The target was a bacterial HPr family phosphocarrier protein: MPRARVTIQRGAGLHARPAAEFVKLANRFTASTKVRLNGRQADAKSILGILGLGANGGAEVELEVEGEDAEPALAALRDFLETPTE

The starting binder was a nanobody, numbered sequentially along its chain: EVQLQASGGGLVQAGGSLRLSCAASGRTSDIYRMAWFRQAPGKEREFVTAIMTVVGLTSYTDSVKGRFTISRDNAKNTVYLEMNSLKPEDTAVYYCATPDPSKGSNRRSPEGYAYWGQGTQVTVSS

The two are predicted to dock like this:
Amino acid sequence: MPRARVTIQRGAGLHARPAAEFVKLANRFTASTKVRLNGRQADAKSILGILGLGANGGAEVELEVEGEDAEPALAALRDFLETPTE
Amino acid sequence: EVQLQASGGGLVQAGGSLRLSCAASGRTSDIYRMAWFRQAPGKEREFVTAIMTVVGLTSYTDSVKGRFTISRDNAKNTVYLEMNSLKPEDTAVYYCATPDPSKGSNRRSPEGYAYWGQGTQVTVSS
Repeated sequence: MPRARVTIQRGAGLHARPAAEFVKLANRFTASTKVRLNGRQADAKSILGILGLGANGGAEVELEVEGEDAEPALAALRDFLETPTE
Repeated sequence: EVQLQASGGGLVQAGGSLRLSCAASGRTSDIYRMAWFRQAPGKEREFVTAIMTVVGLTSYTDSVKGRFTISRDNAKNTVYLEMNSLKPEDTAVYYCATPDPSKGSNRRSPEGYAYWGQGTQVTVSS
């Protein structure tokens, strides 16, 4: 079961537009993803869940992915979070 | 099992423009990023630009920013690189690539990429 700890390199974290983009990316895959931060968790496919995490830039989250396409899903989501923005 | 085909290279004068294409085939549903690298004679392959194909986010190496534009056509599983204001230092073989999902986020290094197209030569004369 793929999982990774990822430091969010995007300055806005998972708020507003980055949250919507993250959820769009998660929905590309059939695998399910849990995002954990400071004892809270959210479904990566739930915009309300992701916004509710309050994840700021620099936060370390844990991704846990399950499903047939879990490996590419984890890779894509990690890549998104770790890609700095201007 | 992804196959990539890069095309569109050629010879142009400095200040000119070229458009490269990279068409993906095979198992394309797992592609989330496509990148262009280039290799000048006697140098290592270096990152040029990439696009996150699902969300449309782009990144560029500093030396091409403002001159090169990467775009995608998801219906054709193809990315394009529009190169404007070309300089002699842009002369290189250009390669497109997709990441290795088993590796960490090494998105600006060739080590992070598993599938590569054949190169297309770009030559910019002064």

Every structure and binding outcome here came from a computational prediction, and none was measured.

## Mutant 1: positions 31 and 105

We begin with two mutations in the binder: isoleucine 31 to aspartate in CDR1, and serine 105 to threonine in CDR3. Ile31 had only grazed the target's Arg28, and Ser105 its Glu82. Through this pair, predicted affinity fell sharply. The nanobody sat differently, with Asp31 brushing the target's Pro72 and Ala75, and Thr105 its Gln9 and Glu82. Such faint contacts did little to explain the loss.

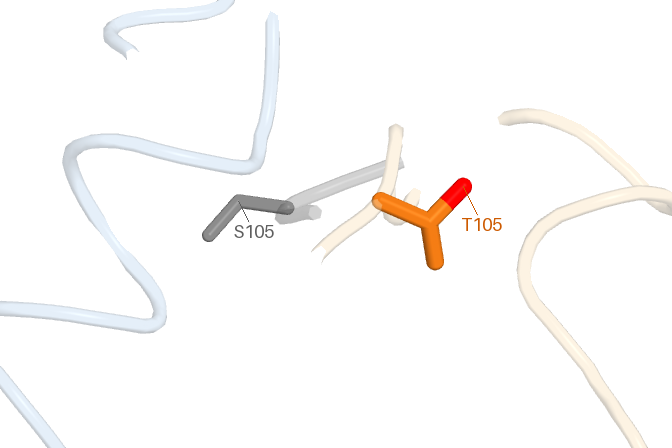
Serine 105 to threonine, with the old binder laid onto the new pose, the old side chain gray and the new one orange; target residues, blue in these close-ups, are too distant to appear. In every panel, a dashed line is a polar contact in that particular model; only those that persist from model to model count as bonds in the text.

## Mutant 2: positions 32 and 107

Next came tyrosine 32 to valine and arginine 107 to leucine. Tyr32 had covered Ala75, Ala76 and Asp79 on a target helix. Arg107, in CDR3, had formed salt bridges with the target's Asp79 and Glu82, and hydrogen bonds with Thr83 and the Glu82 backbone. Think of this pair as a major downgrade to predicted binding. No reliable pose emerged. Valine has less reach than tyrosine and leucine cannot pair with acids, so either could have been responsible.

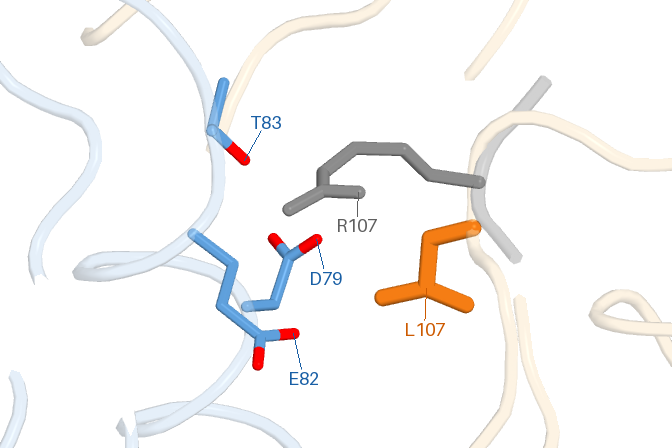
Arginine 107 to leucine, with the target's Asp79, Glu82 and Thr83.

## Mutant 3: position 107

Here the only mutation was arginine 107 to proline, at that same link to the target's Asp79, Glu82 and Thr83. The predicted outcome, compared with the starting design, was a heavy loss. The binder could not be placed with confidence. Proline, like leucine, is uncharged, suggesting that this acidic patch needed a positive partner, though a stiffened loop may also have mattered.

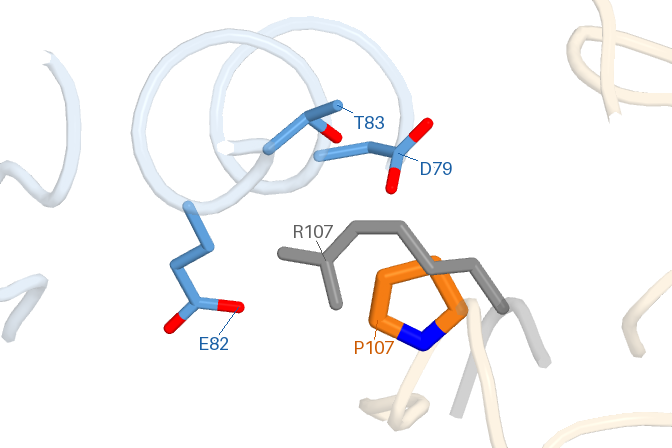
Arginine 107 to proline, beside the target's Asp79, Glu82 and Thr83.

## Mutant 4: position 32

Then came tyrosine 32 to proline, removing the aromatic ring that lay over the target's Ala75, Ala76 and Asp79. The prediction flagged this mutant as probably far looser than the starting design. Its pose was uncertain. In this background, the ring's broad contact with the helix may have helped seat CDR1.

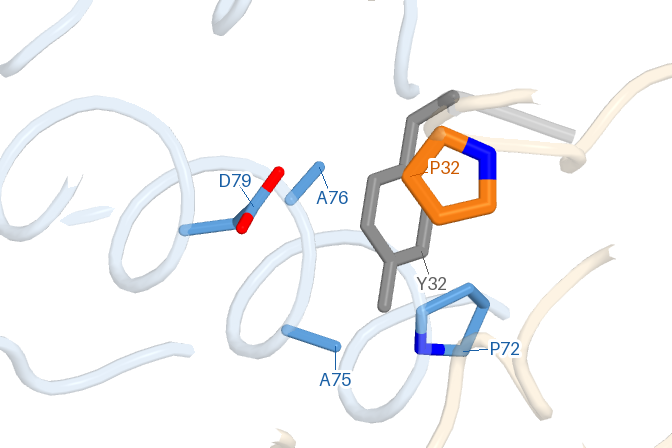
Tyrosine 32 to proline, laid onto the earlier pose, with the target's Pro72, Ala75, Ala76 and Asp79.

## Mutant 5: positions 30 and 32

This mutant combined aspartate 30 to serine with tyrosine 32 to phenylalanine. Asp30 had rested against the target's Pro72, and Tyr32 against its Ala75, Ala76 and Asp79. With these mutations, predicted binding weakened. Phe32 kept the same neighbors, while Ser30 only skimmed Pro72. The cost could have come from that thinner contact or from losing the tyrosine hydroxyl.

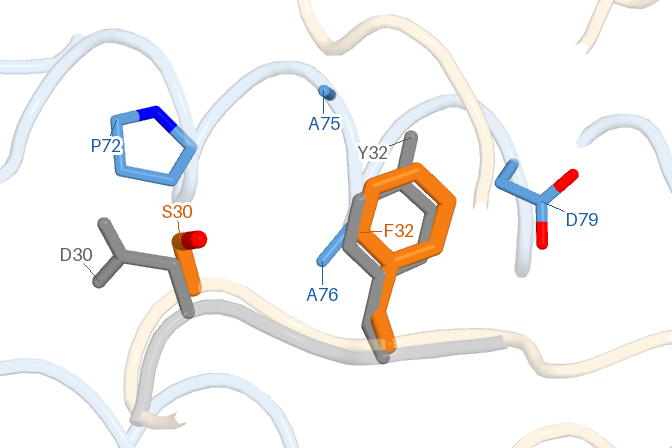
Tyrosine 32 to phenylalanine and aspartate 30 to serine, with the target's Pro72, Ala75, Ala76 and Asp79.

## Mutant 6: positions 55 and 107

Now take valine 55 to leucine, in CDR2, together with arginine 107 to lysine. Val55 had touched the target's Glu21 and Phe80, and Arg107 had held its Asp79, Glu82 and Thr83. Through this pair, predicted affinity rose, and the mutant became the best design so far.

The pose shifted. Leu55 lay against the target's Lys24, Leu25 and Arg28, and Lys107 kept the salt bridges to Asp79 and Glu82. The binder's Val54 gained a backbone hydrogen bond to the target's Arg28, and its Arg108 a salt bridge to Glu86, although its Asp30 left Pro72 and its Met52 left Asp79. Leucine plausibly suited the greasy stems of Lys24 and Arg28, but neither mutation could be credited alone.

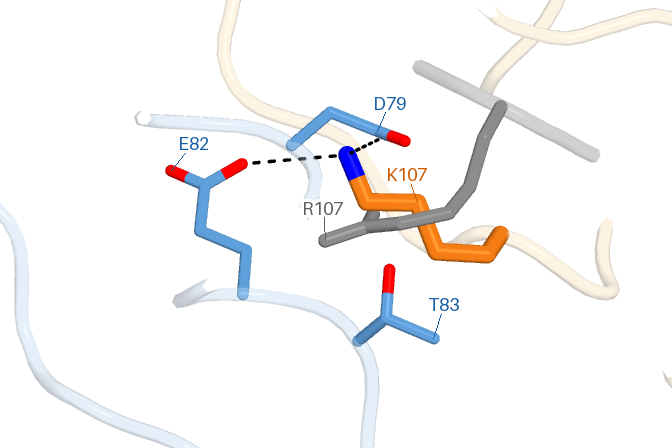
Arginine 107 to lysine, with the target's Asp79, Glu82 and Thr83.

## Mutant 7: position 32

On that new background came tyrosine 32 to proline again, with Tyr32 still spanning the target's Ala75, Ala76 and Asp79. Think of it as a steep downgrade to modelled binding. Pro32 reached only Asp79, which the binder's Arg33 now also leaned on. Its Ser102 and Ser105 gained backbone hydrogen bonds with the target's Arg78 and Glu82, apparently too little here to offset the uncovered alanines.

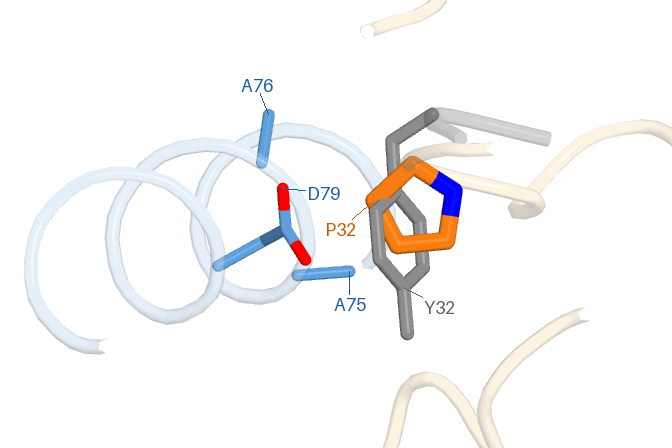
Tyrosine 32 to proline, with the target's Ala75, Ala76 and Asp79.

## Mutant 8: positions 55 and 102

Next were leucine 55 to valine and serine 102 to threonine. Leu55 had nestled against the target's Lys24, Leu25 and Arg28, while Ser102 had just brushed Arg78. The computed outcome, against the best design so far, was a large loss. Val55 met the target's Glu21 and Leu25, and Thr102 grazed Glu71. The binder's Val54 lost its hydrogen bond to Arg28, and its framework Arg72 came near the target's like-charged Lys24. The shorter valine may have unsettled CDR2, though threonine could have contributed.

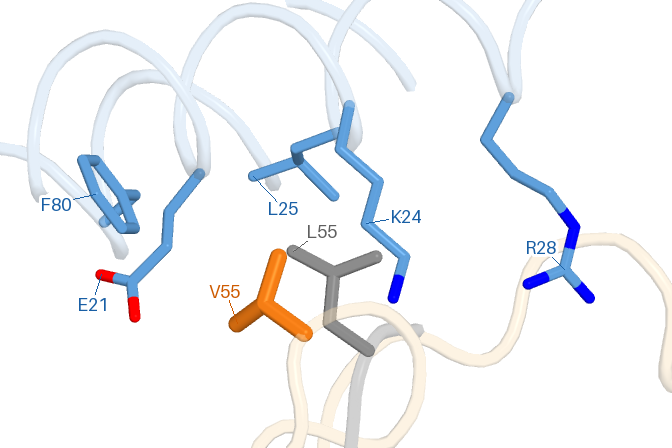
Leucine 55 to valine, with the target's Glu21, Lys24, Leu25, Arg28 and Phe80.

## Mutant 9: position 57

Leucine 57 to valine shortened a CDR2 side chain that had touched the target's Glu21 and Phe80. It was flagged in the prediction as probably much looser than the best design so far. Val57 made no lasting contact, although the binder's Leu55 picked up Glu21. Leucine's extra length was probably needed to reach the hydrophobic ring of Phe80.

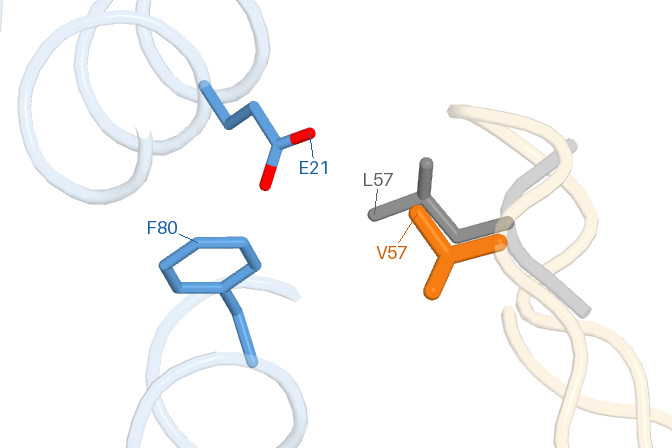
Leucine 57 to valine, with the target's Glu21 and Phe80.

## Mutant 10: position 33

Back in CDR1, arginine 33 to isoleucine replaced a residue that had formed a salt bridge with the target's Asp79 and a hydrogen bond with Thr83. With this mutation, predicted binding weakened drastically. No dependable pose was found, presumably because a hydrocarbon side chain could supply neither interaction.

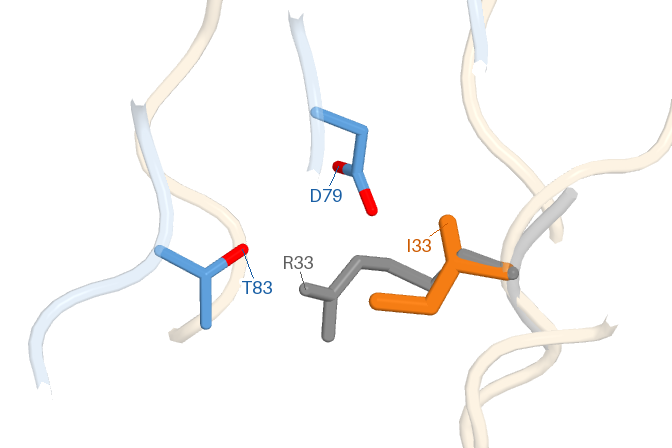
Arginine 33 to isoleucine, laid onto the earlier pose, with the target's Asp79 and Thr83.

## Mutant 11: positions 55 and 57

Here leucine 55 to arginine accompanied leucine 57 to phenylalanine. Leu55 had contacted the target's Lys24, Leu25 and Arg28, and Leu57 its Glu21 and Phe80. Through these mutations, the expected affinity dropped steeply. The placement became unreliable. Arginine may have been repelled by Lys24 and Arg28, or phenylalanine may have been too bulky.

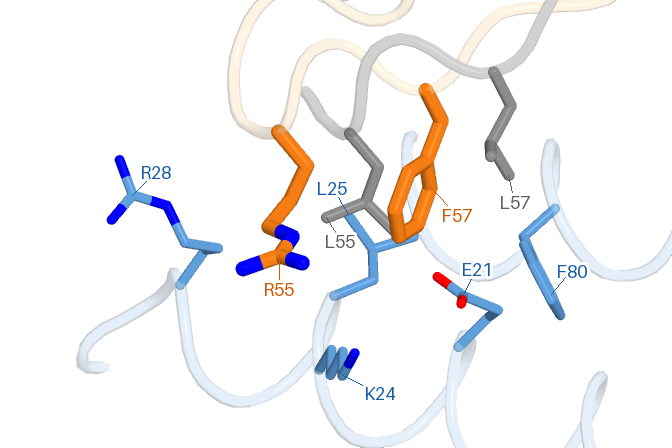
Leucine 55 to arginine and leucine 57 to phenylalanine, with the target's Glu21, Lys24, Leu25, Arg28 and Phe80.

## Mutant 12: positions 32 and 105

Tyrosine 32 to proline appeared again, now with serine 105 to glycine. Tyr32 had covered the target's Ala75, Ala76 and Asp79, and Ser105 had lightly touched Glu82. Think of this pair as an upgrade to predicted binding; it became the best design so far.

Pro32 and the binder's Arg33 pressed against the target's Asp79, and Asp30 returned to Pro72. Gly105 and Ser102 made backbone hydrogen bonds with the target's Glu82 and Arg78, while Lys107 lost its salt bridge to Asp79 and Arg108 its bridge to Glu86. Only the glycine separated this mutant from mutant 7, so it made the difference when proline was present. Their similar contacts did not show why; perhaps glycine let CDR3 settle with less strain.

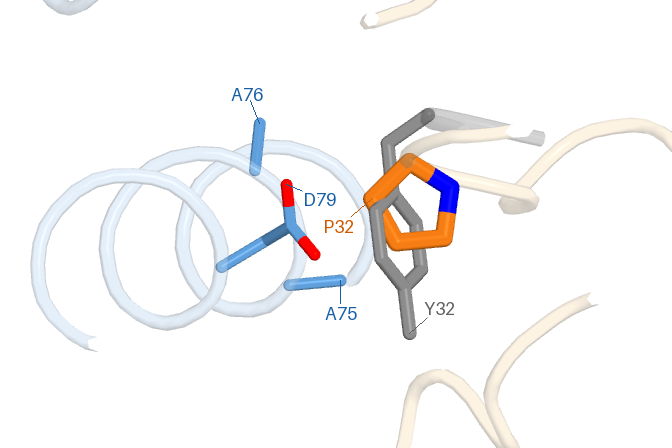
Tyrosine 32 to proline, shown with the target's Ala75, Ala76 and Asp79.

## Mutant 13: position 55

Leucine 55 to arginine now came alone, where leucine had lain against the target's Lys24, Leu25 and Arg28. Relative to the best design so far, the predicted outcome was a severe loss. No trustworthy pose emerged, so arginine could disrupt the model without Phe57. A positive charge probably fitted badly beside two basic residues and a leucine.

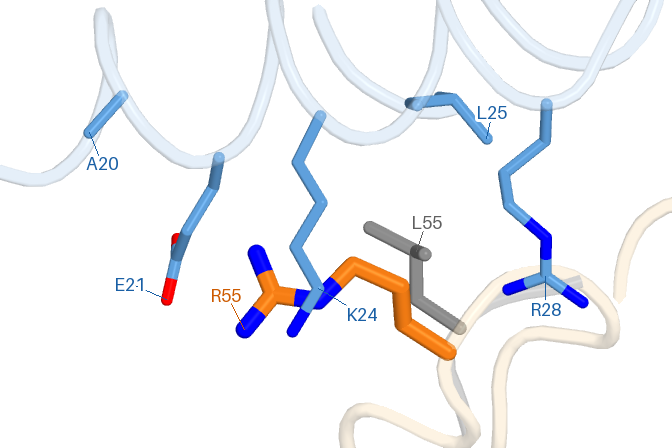
Leucine 55 to arginine, laid onto the earlier pose, with the target's Ala20, Glu21, Lys24, Leu25 and Arg28.

## Mutant 14: positions 33 and 54

This mutant carried arginine 33 to lysine and valine 54 to threonine. Arg33 had bonded to the target's Asp79 and Thr83. Val54 had sat among its Leu25, Arg28 and Phe29, with a backbone hydrogen bond to Arg28. The prediction flagged the pair as probably looser than the best design so far. Both new residues kept those contacts, leaving the decline unexplained. Lysine may have gripped less well, or threonine's hydroxyl may have suited its oily neighbors poorly.

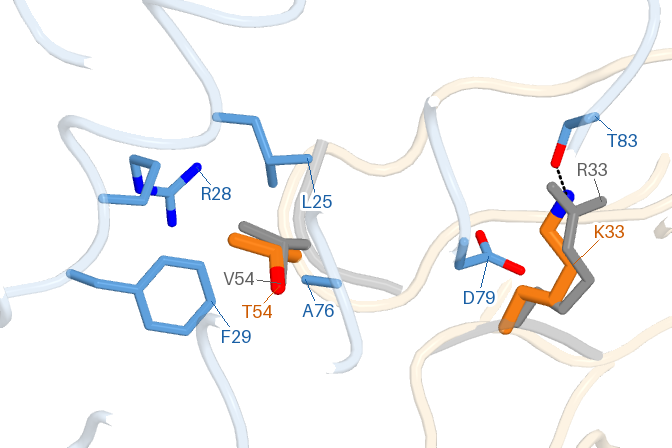
Valine 54 to threonine and arginine 33 to lysine, with the target's Leu25, Arg28, Phe29, Ala76, Asp79 and Thr83.

## Mutant 15: position 30

Aspartate 30 to serine, by itself, changed the residue resting on the target's Pro72. With this mutation, predicted binding held about steady, and Asp30 was kept. Ser30 touched Pro72 as well, suggesting that this contact did not need a charge.

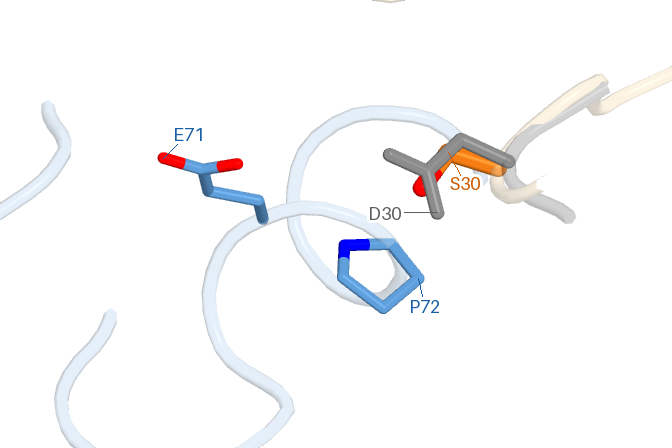
Aspartate 30 to serine, with the target's Glu71 and Pro72.

## Mutant 16: position 108

In CDR3, arginine 108 to asparagine altered a residue that leaned on Pro84, in a target loop. Through this mutation, computed affinity rose, giving a new best design so far. Asn108 still met Pro84, so the contacts offered no explanation. With the salt bridge to the target's Glu86 already gone, a long, charged side chain may have had little to offer.

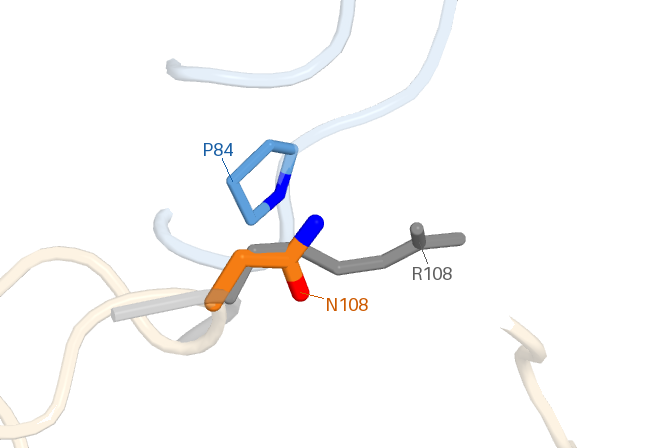
Arginine 108 to asparagine, with the target's Pro84.

## Mutant 17: positions 33 and 102

Next came arginine 33 to proline and serine 102 to asparagine. Arg33 had engaged the target's Asp79 and Thr83, and Ser102 had made a backbone hydrogen bond with Arg78. Think of these as a large downgrade to expected binding. Pro33 merely rested on Asp79, and Asn102 grazed Arg78. The binder's Val54 lost its hydrogen bond to Arg28, and new contacts around the target's Thr83 and Pro84 did not compensate. The missing polar bonds were the likely cause, though the mutations could not be separated.

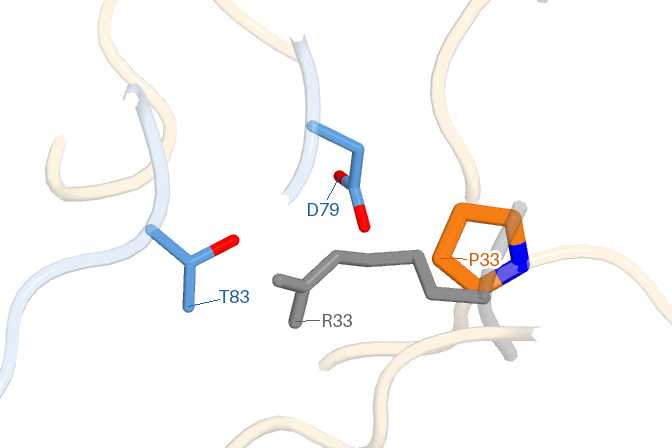
Arginine 33 to proline, with the target's Asp79 and Thr83.

## Mutant 18: positions 33 and 105

Here arginine 33 to lysine joined glycine 105 to aspartate. Arg33 had held the target's Asp79 and Thr83, and Gly105 had made a backbone hydrogen bond with Glu82. The modelled outcome, against the best design so far, was a major loss. The pose could not be trusted. Lys33 had kept its contacts in mutant 14, so suspicion fell on aspartate, a negative charge near Glu82, although it was never tested alone.

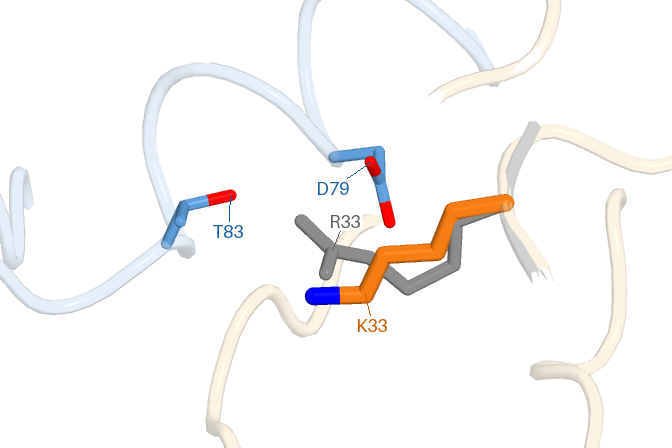
Arginine 33 to lysine, laid onto the earlier pose, with the target's Asp79 and Thr83.

## What the predictions favored

Mutant 16 was the best overall, with a confidently modelled interface and far better predicted binding than the start. It carried tyrosine 32 to proline, valine 55 to leucine, serine 105 to glycine, arginine 107 to lysine and arginine 108 to asparagine.

Its sequence was: EVQLQASGGGLVQAGGSLRLSCAASGRTSDIPRMAWFRQAPGKEREFVTAIMTVLGLTSYTDSVKGRFTISRDNAKNTVYLEMNSLKPEDTAVYYCATPDPSKGGNKNSPEGYAYWGQGTQVTVSS

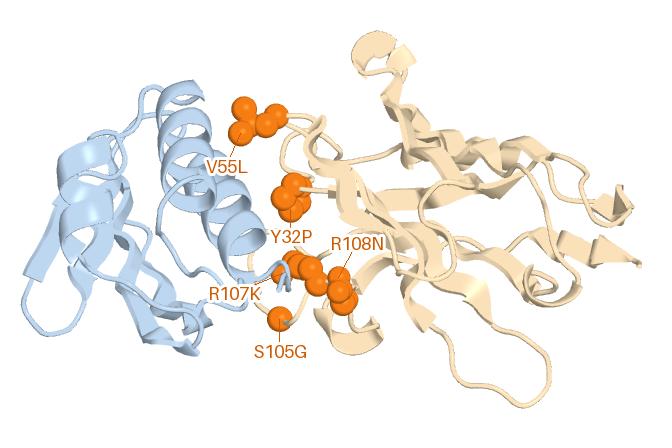
The final complex, with the target pale blue, the binder pale orange and side chains that differ from the start as orange spheres.

So what did this target want? At its acidic patch, the predictions favored positive partners: the binder's Arg33 for the target's Asp79 and Thr83, and Lys107 for Glu82. Every mutant lacking either charge fared far worse.

Around the target's Leu25, Phe29 and Phe80, they favored hydrophobic CDR2 side chains: Met52, Val54, Leu55 and Leu57. The changes to avoid were shortening position 57 and putting arginine at 55, beside the target's Lys24 and Arg28.

In CDR3, they favored backbone hydrogen bonds with the target's Arg78 and Glu82, glycine at 105, and asparagine over arginine at 108, next to Pro84. Mutants with larger residues at 102 or 105 fared badly, though always alongside another mutation. The binder's position 30 tolerated serine, while proline at 32 was favored only in the company of Gly105.